# Interface chemistry of a minibinder against a DUF892 family protein

The starting design is a helical minibinder of 94 residues, modelled against a DUF892 family protein from the DPANN group. All structures and binding effects described here are computed, and none is measured.

Target sequence, possibly a single domain: MIAALRGAITEALKREEENVKMFERLAGEAKDAKLKEFLTTLGDDSKKDIDMLKHLNLHSIMKFGLRLKFKTPQIEIDEEFLRQVKDLQGAKDILKLVLDQLNTNIEYYDHVAEHTIFPEAKRMFRILSDKELEDKSKVKAFLDMIA

Starting design: SSEQEEKDKRLSKKLMRVMKEAAVRSQALLRKGVPPQEVARQMLAKLEAIRPLYESTPNERLREIYKAYVIVIEFAINGKTDDFLDLVDIFANN

Computed backbone of the complex, before any changes:
Amino acid sequence: MIAALRGAITEALKREEENVKMFERLAGEAKDAKLKEFLTTLGDDSKKDIDMLKHLNLHSIMKFGLRLKFKTPQIEIDEEFLRQVKDLQGAKDILKLVLDQLNTNIEYYDHVAEHTIFPEAKRMFRILSDKELEDKSKVKAFLDMIA
Amino acid sequence: SSEQEEKDKRLSKKLMRVMKEAAVRSQALLRKGVPPQEVARQMLAKLEAIRPLYESTPNERLREIYKAYVIVIEFAINGKTDDFLDLVDIFANN
């Protein structure tokens, strides 16, 4: 049995907080302006996820007829934006770290979505996983292009 | 259909009412020091009384949430009480 629902939500918050710290640090280390902007955008989206998760309550998840009003923004920056990165070696090193973080979060969110018994929790963690998968696809496509 | 929608609304309201009444009772028992496992057994009995209504509904979401409540209560009977205590609090204090 997975951790109690309250624990799963707390862990999601911790992961999003760690994303913010990592993306802000990597944005500070990045020399390329486009890469810095991409990393800053990832951090900002994680901050929006944190705000949404903090306003989430178990009442909305556990009661029938209450639907989550939880939507996480999709990142608008695509692989064409990343093609404009000029420091390709620096980008490769940084984006591999981002890819590892995204993979770790996808696995966790998918695990919770698969094993939770509450339908609205399943939907919420699927939304979080889908966001990370879209970001992963953009990063992976760029890394494959410059390999 | 319109008829099925009205039946779904009645079943949903009934389930919420049963859960609230059972949760208020459960909270009172917990305050008196009744062990959570025994409180959960008493709550399960109330849900068993209405099980046929929710097992036979064509509304998948309603079947799923009813099952989720039963599973949480059964876990509490077996000593895994965290979700049960949250469930009681939410329904009693709504």

The binder engages the target mainly through helices 3 and 4. Its Ser12, Arg61, Leu62 and Ile65 gather around Phe64 in one target loop, while its Ala68, Ile71 and Val72 cover Ile117 and Phe118 in another. Binder Tyr69 hydrogen-bonds to the target backbone, and helix 4 lies against target Leu58, His59, Met62 and Lys63. Salt bridges join binder Arg61 to target Glu120 and binder Asp86 to target Arg6. Each round edits the best design so far, called the parent.

## Round 1

With serine 12 to methionine, the binder is predicted to bind the target less tightly. The serine, on helix 1, rests against target Phe64, whereas the variant cannot be placed reliably. A long side chain may not fit beside this loop, and the parent keeps serine.

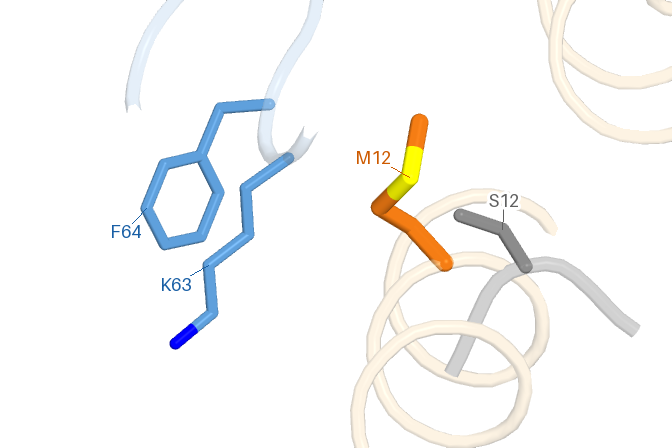
Serine 12 to methionine beside target Lys63 and Phe64, with the old side chain gray, the new one orange and target residues blue. These views use one predicted model apiece and draw its polar contacts as dashes; the discussion ignores those that don't recur across predictions.

## Round 2

For the binder carrying isoleucine 65 to serine, the predicted association is strongly favored over that of the parent. The isoleucine, on helix 3, lies against target Phe64 and Phe118, while serine only grazes target Pro119. Binder Tyr69 also gains packing against target Met62. Removing a bulky, branched side chain plausibly lets the neighboring residues settle better, and this variant becomes the parent.

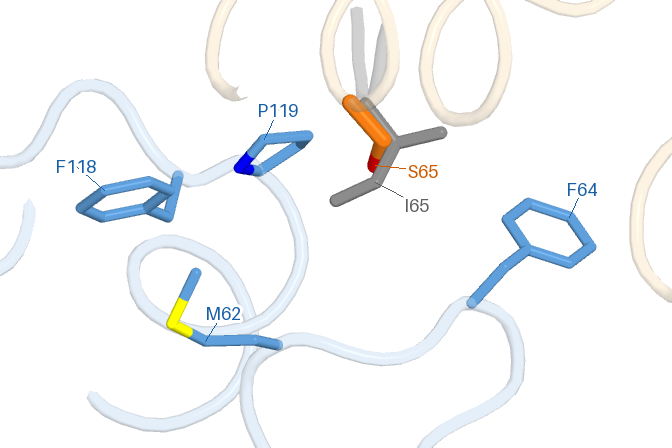
Isoleucine 65 to serine among target Met62, Phe64, Phe118 and Pro119.

## Round 3

Introduced into the binder, phenylalanine 91 to tryptophan gives a computed affinity that is severely compromised. The phenylalanine, on helix 4, contacts target Met62, and the variant has no dependable binding mode. The larger ring may be hard to accommodate in this parent, which stays as it is.

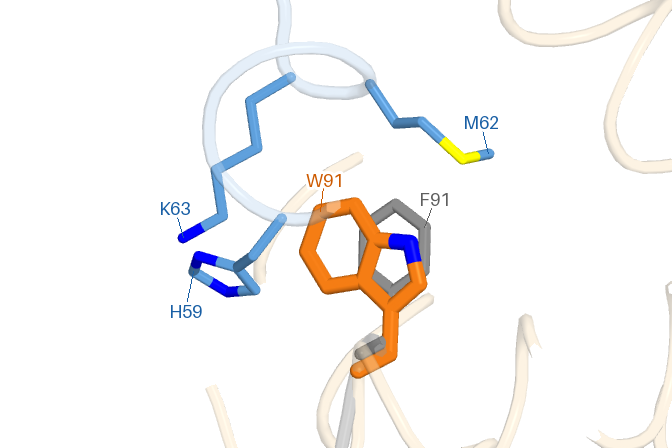
Phenylalanine 91 to tryptophan, overlaid on the parent's pose, with target His59, Met62 and Lys63.

## Round 4

After asparagine 59 to leucine, tyrosine 69 to phenylalanine and isoleucine 90 to asparagine, predicted binding deteriorates sharply. In the parent, loop residue Asn59 touches target Phe64, Tyr69 hydrogen-bonds to the backbone of target Met62, and Ile90 covers target Leu58 and His59. The variant's placement is uncertain. Losing the tyrosine hydroxyl or making a nonpolar contact polar could each be costly, but the effects cannot be separated, and no edit is kept.

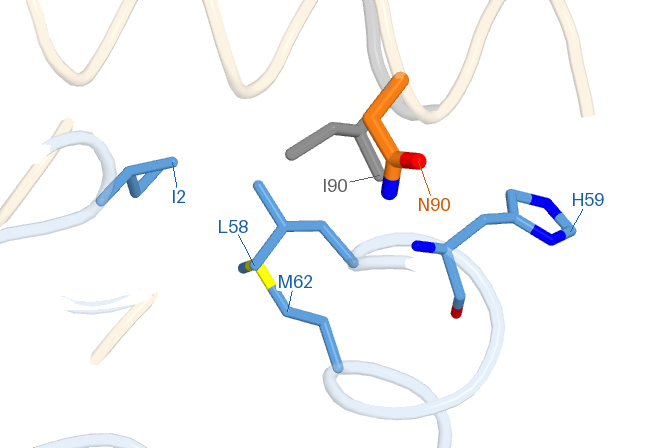
Isoleucine 90 to asparagine, overlaid on the parent's pose, with target Ile2, Leu58, His59 and Met62.

## Round 5

With methionine 16 to aspartate, aspartate 83 to tryptophan and phenylalanine 91 to leucine, the binder is expected to bind far less tightly. The parent's Met16 contacts target Lys63, its Phe91 contacts target Met62, and its Asp83 hydrogen-bonds to the backbone of target Met1 and Ile2. No convincing complex emerges for the variant. Tryptophan cannot accept hydrogen bonds as a carboxylate does, which is one possible cause among several. The parent stands.

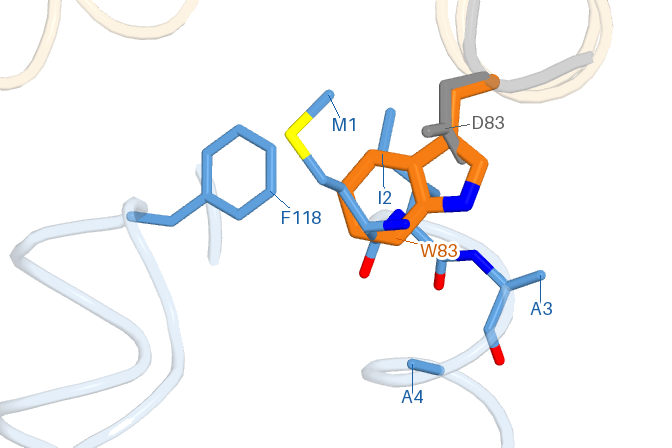
Aspartate 83 to tryptophan, overlaid on the parent's pose, with target Met1 through Ala4 and Phe118.

## Round 6

For the binder carrying serine 12 to histidine, serine 65 to leucine and aspartate 86 to glutamate, the modelled association is disfavored relative to the parent. Position 12 trades packing on target Phe64 for a hydrogen bond to the backbone of target Lys63. Leu65 presses more fully on target Pro119, and Glu86 preserves the contact with target Ile2 and the salt bridge to Arg6.

Elsewhere, binder Phe91 reaches target Lys63, but binder Tyr69 and Val72 lose their packing on target Met62 and Phe118, respectively. Renewed bulk at position 65 may displace helix 3, although that edit is not isolated. All three are dropped.

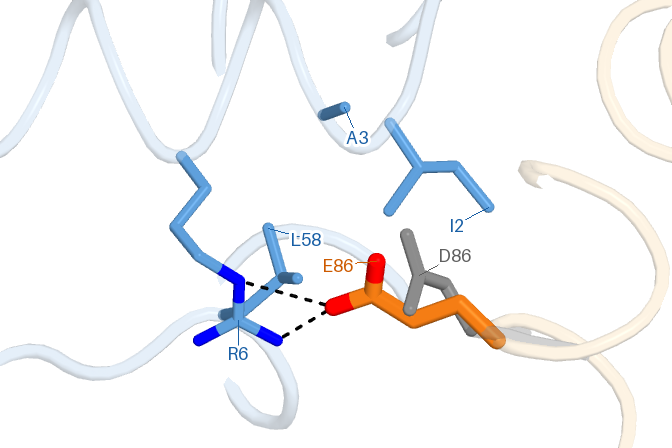
Aspartate 86 to glutamate near target Ile2, Ala3, Arg6 and Leu58.

## Round 7

Arginine 61 to phenylalanine gives a predicted affinity that is greatly compromised. The arginine, on helix 3, lies along target Phe64 and Arg123 and pairs with target Glu120. Phenylalanine removes the like charge near Arg123 but cannot form the salt bridge, and the variant finds no clear position. The ion pair probably outweighs any repulsion, and arginine stays.

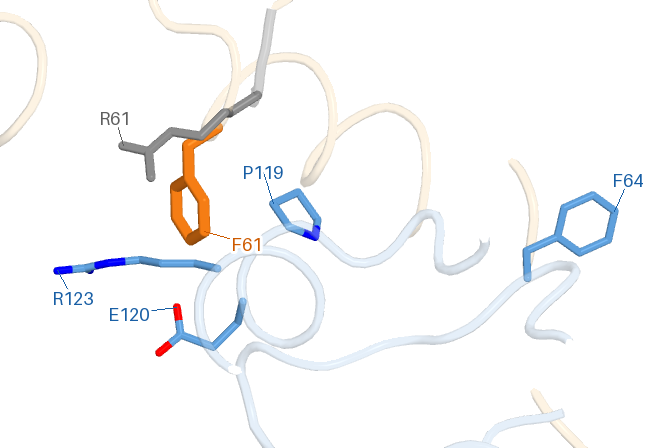
Arginine 61 to phenylalanine beside target Phe64, Pro119, Glu120 and Arg123.

## Round 8

After leucine 87 to glutamine, isoleucine 90 to leucine and phenylalanine 91 to valine, computed binding deteriorates greatly. The original residues form a nonpolar strip on helix 4, facing target Ile2, Leu58, His59 and Met62. Making that strip smaller and more polar may spoil its fit. The variant cannot be positioned with confidence and is set aside.

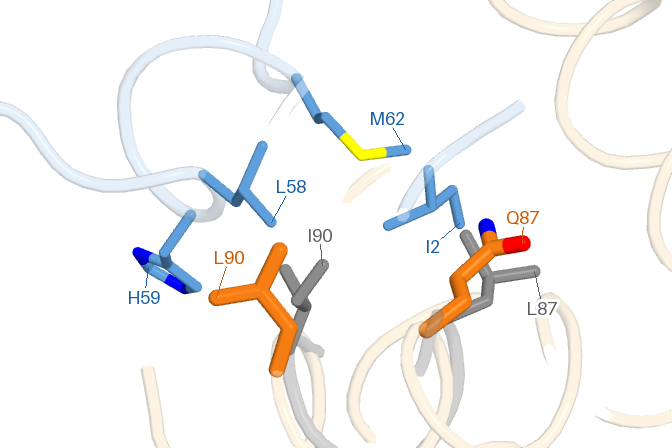
Isoleucine 90 to leucine and leucine 87 to glutamine, overlaid on the parent's pose, with target Ile2, Leu58, His59 and Met62.

## Round 9

With methionine 16 to aspartate, alanine 49 to lysine and leucine 62 to isoleucine, the binder is predicted to bind more tightly. Where methionine simply rests on target Lys63, Asp16 adds a salt bridge to it and a hydrogen bond to target His59, which binder Phe91 now also touches. Lys49, on helix 2, makes no lasting target contact, and Ile62 meets target Phe64 as leucine does.

The new polar contacts are the likeliest explanation, though not an isolated one. The same aspartate appears in round 5, so a losing combination need not condemn each member. All three edits pass into the new parent.

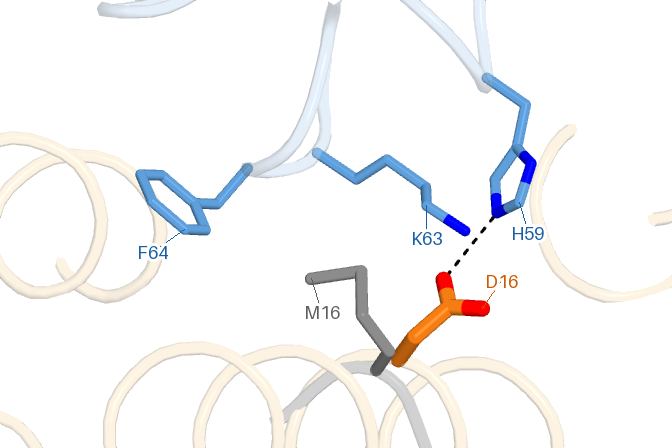
Methionine 16 to aspartate near target His59, Lys63 and Phe64.

## Round 10

For the binder carrying phenylalanine 91 to methionine, the predicted association is strongly disfavored relative to the parent. The phenylalanine ring sits against target His59, while the variant lacks a trustworthy pose. A flexible chain may be a poor substitute for a flat aromatic face, and the edit is discarded.

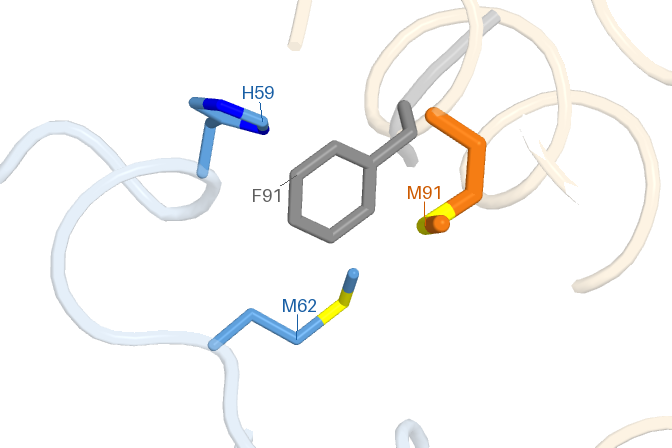
Phenylalanine 91 to methionine beside target His59 and Met62.

## Round 11

Introduced together, serine 65 to isoleucine, tyrosine 69 to isoleucine and phenylalanine 75 to leucine severely compromise the modelled affinity. In the parent, Ser65 brushes target Met62 and Pro119, Tyr69 bonds to the Met62 backbone, and Phe75 covers target Met1. The variant's complex is unresolved. Restored bulk at position 65 and the missing hydroxyl at 69 are both plausible causes, and the parent is retained.

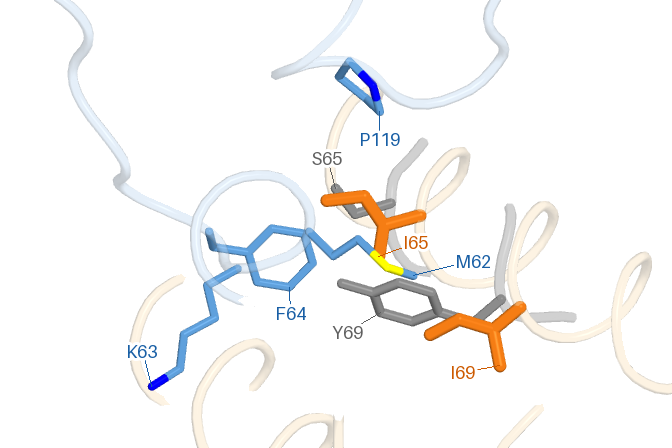
Serine 65 and tyrosine 69, each to isoleucine, with target Met62, Lys63, Phe64 and Pro119.

## Round 12

After arginine 61 to alanine, glutamate 64 to glutamine and alanine 68 to serine, predicted binding deteriorates steeply. Alanine cannot replace the arginine's salt bridge to target Glu120, echoing round 7. The other edits neutralize a residue touching target Pro119 and put a hydroxyl where Ala68 faces nonpolar target Ile117 and Phe118. Any of these may contribute. The variant has no reliable placement and is not kept.

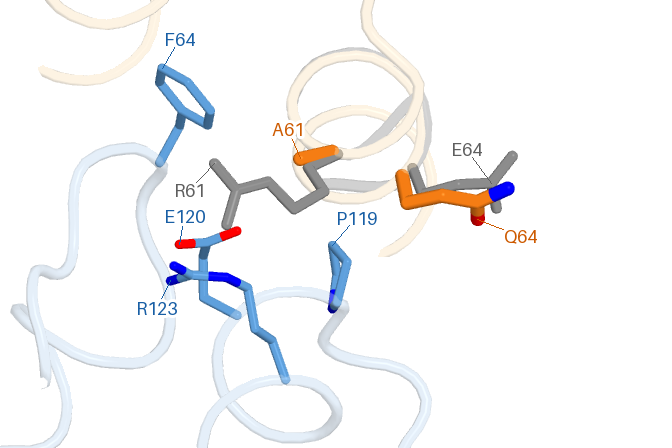
Arginine 61 to alanine and glutamate 64 to glutamine, overlaid on the parent's pose, with target Phe64, Pro119, Glu120 and Arg123.

## Round 13

With valine 72 to proline, isoleucine 90 to leucine and phenylalanine 91 to leucine, the binder is expected to bind much less tightly. The parent's Val72 meets target Phe118, while its Ile90 and Phe91 together cover target Leu58, His59 and Met62. Proline may distort helix 3, and the leucines reshape the face of helix 4, but without a credible complex the cause remains open. The parent is unchanged.

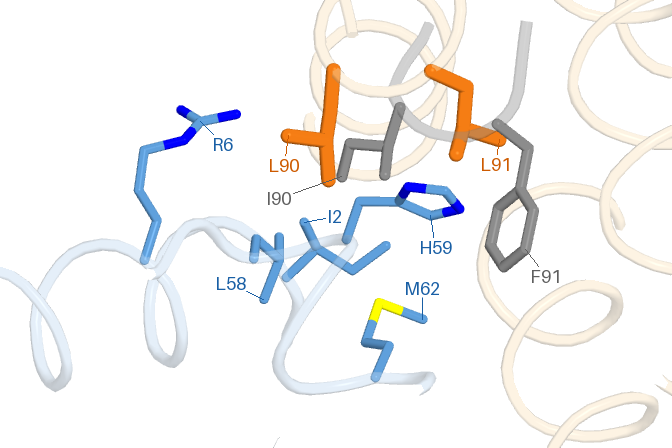
Isoleucine 90 and phenylalanine 91, each to leucine, with target Ile2, Arg6, Leu58, His59 and Met62.

## Round 14

For the binder carrying isoleucine 71 to phenylalanine, the computed association is heavily disfavored relative to the parent. The isoleucine, on helix 3, nestles against target Ile117, and the variant's pose is uncertain. Both side chains are nonpolar, so size or shape is the probable difficulty. Isoleucine stays.

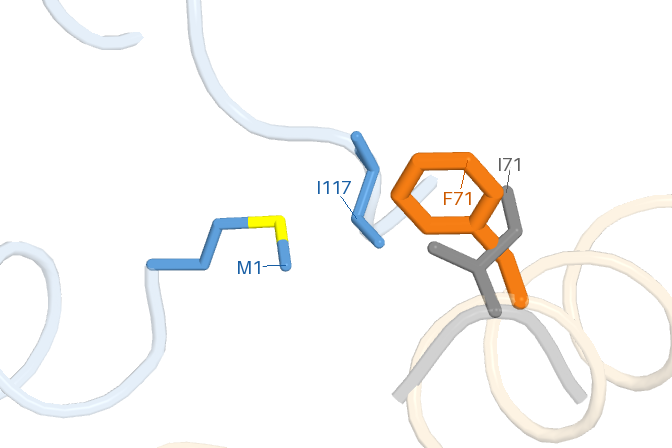
Isoleucine 71 to phenylalanine beside target Met1 and Ile117.

## Round 15

Aspartate 16 to methionine, asparagine 59 to aspartate and isoleucine 90 to alanine give a predicted affinity that is severely compromised. The edits remove the carboxylate that engages target His59 and Lys63, place a charge by target Phe64, and shorten the side chain covering target Leu58, His59 and Met62. Each could be harmful. No dependable complex is found, and the parent stands.

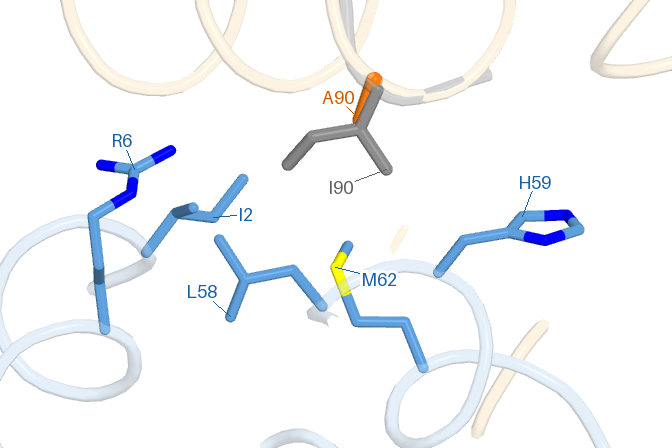
Isoleucine 90 to alanine, overlaid on the parent's pose, with target Ile2, Arg6, Leu58, His59 and Met62.

## Round 16

After serine 12 to alanine, aspartate 89 to glutamate and phenylalanine 91 to tryptophan, predicted binding improves. Ala12 stays against target Phe64 but gives up the serine's hydrogen bond to its backbone, and position 89 has no stable target contact before or after. Trp91 keeps the contact with target His59 and extends to target Lys63, while binder Ile90 loses touch with target Met62.

The contrast with round 3 suggests that tryptophan depends on its surroundings. The ring it replaces now faces His59 instead of Met62, which may leave more room, although the accompanying edits could also matter. All three are kept.

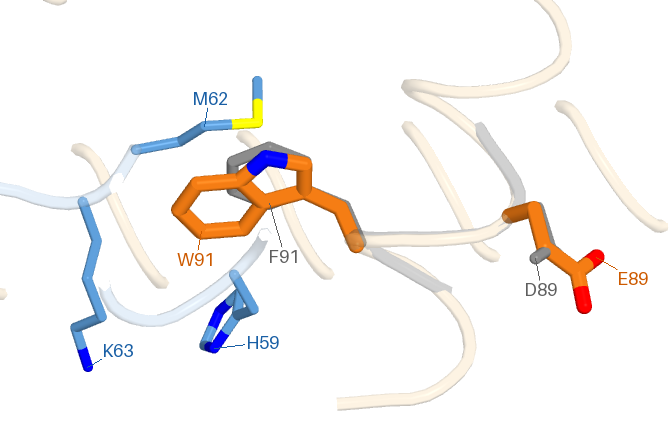
Phenylalanine 91 to tryptophan and aspartate 89 to glutamate, with target His59, Met62 and Lys63.

## The final design and what the target favors

The best design is that of round 16, whose interface is confidently modelled and whose predicted binding is far better than that of the start. It carries Ala12, Asp16, Lys49, Ile62, Ser65, Glu89 and Trp91.

Final design: SSEQEEKDKRLAKKLDRVMKEAAVRSQALLRKGVPPQEVARQMLAKLEKIRPLYESTPNERIRESYKAYVIVIEFAINGKTDDFLDLVEIWANN

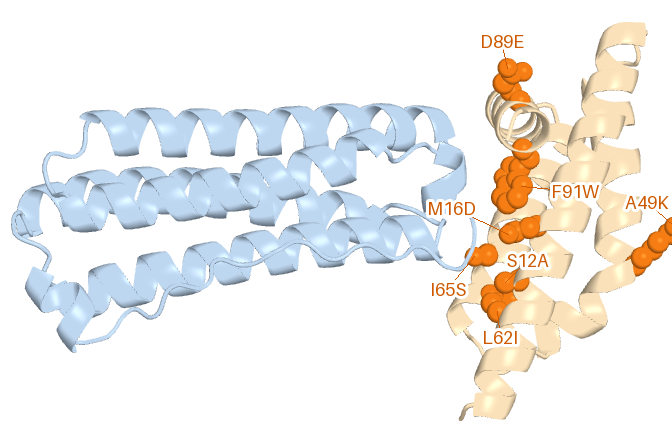
The final complex, with the target pale blue, the binder pale orange and side chains that differ from the start as orange spheres.

The predictions favor a close-fitting, largely nonpolar face over the target's Phe64, Ile117 and Phe118. This means small residues at binder positions 12 and 65, with serine at 65 the only gain traced to a single edit, and compact aliphatic ones at 62, 68, 71 and 72. On helix 4, they favor Leu87 against target Ile2, Ile90 against target Leu58 and His59, and an aromatic ring at 91, where tryptophan suits only some backgrounds.

Around this face, the favored designs pair binder Arg61 with target Glu120, Asp16 with target Lys63 and Asp86 with target Arg6, while binder Tyr69 and Asp83 hydrogen-bond to the target backbone. Of these, only Arg61 is tested alone. The predictions argue against added bulk at 12, 65 or 71, a nonaromatic residue at 91 and the loss of Arg61. On the weaker evidence of combined edits, they also argue against proline in helix 3 and polar residues at 68, 87 or 90.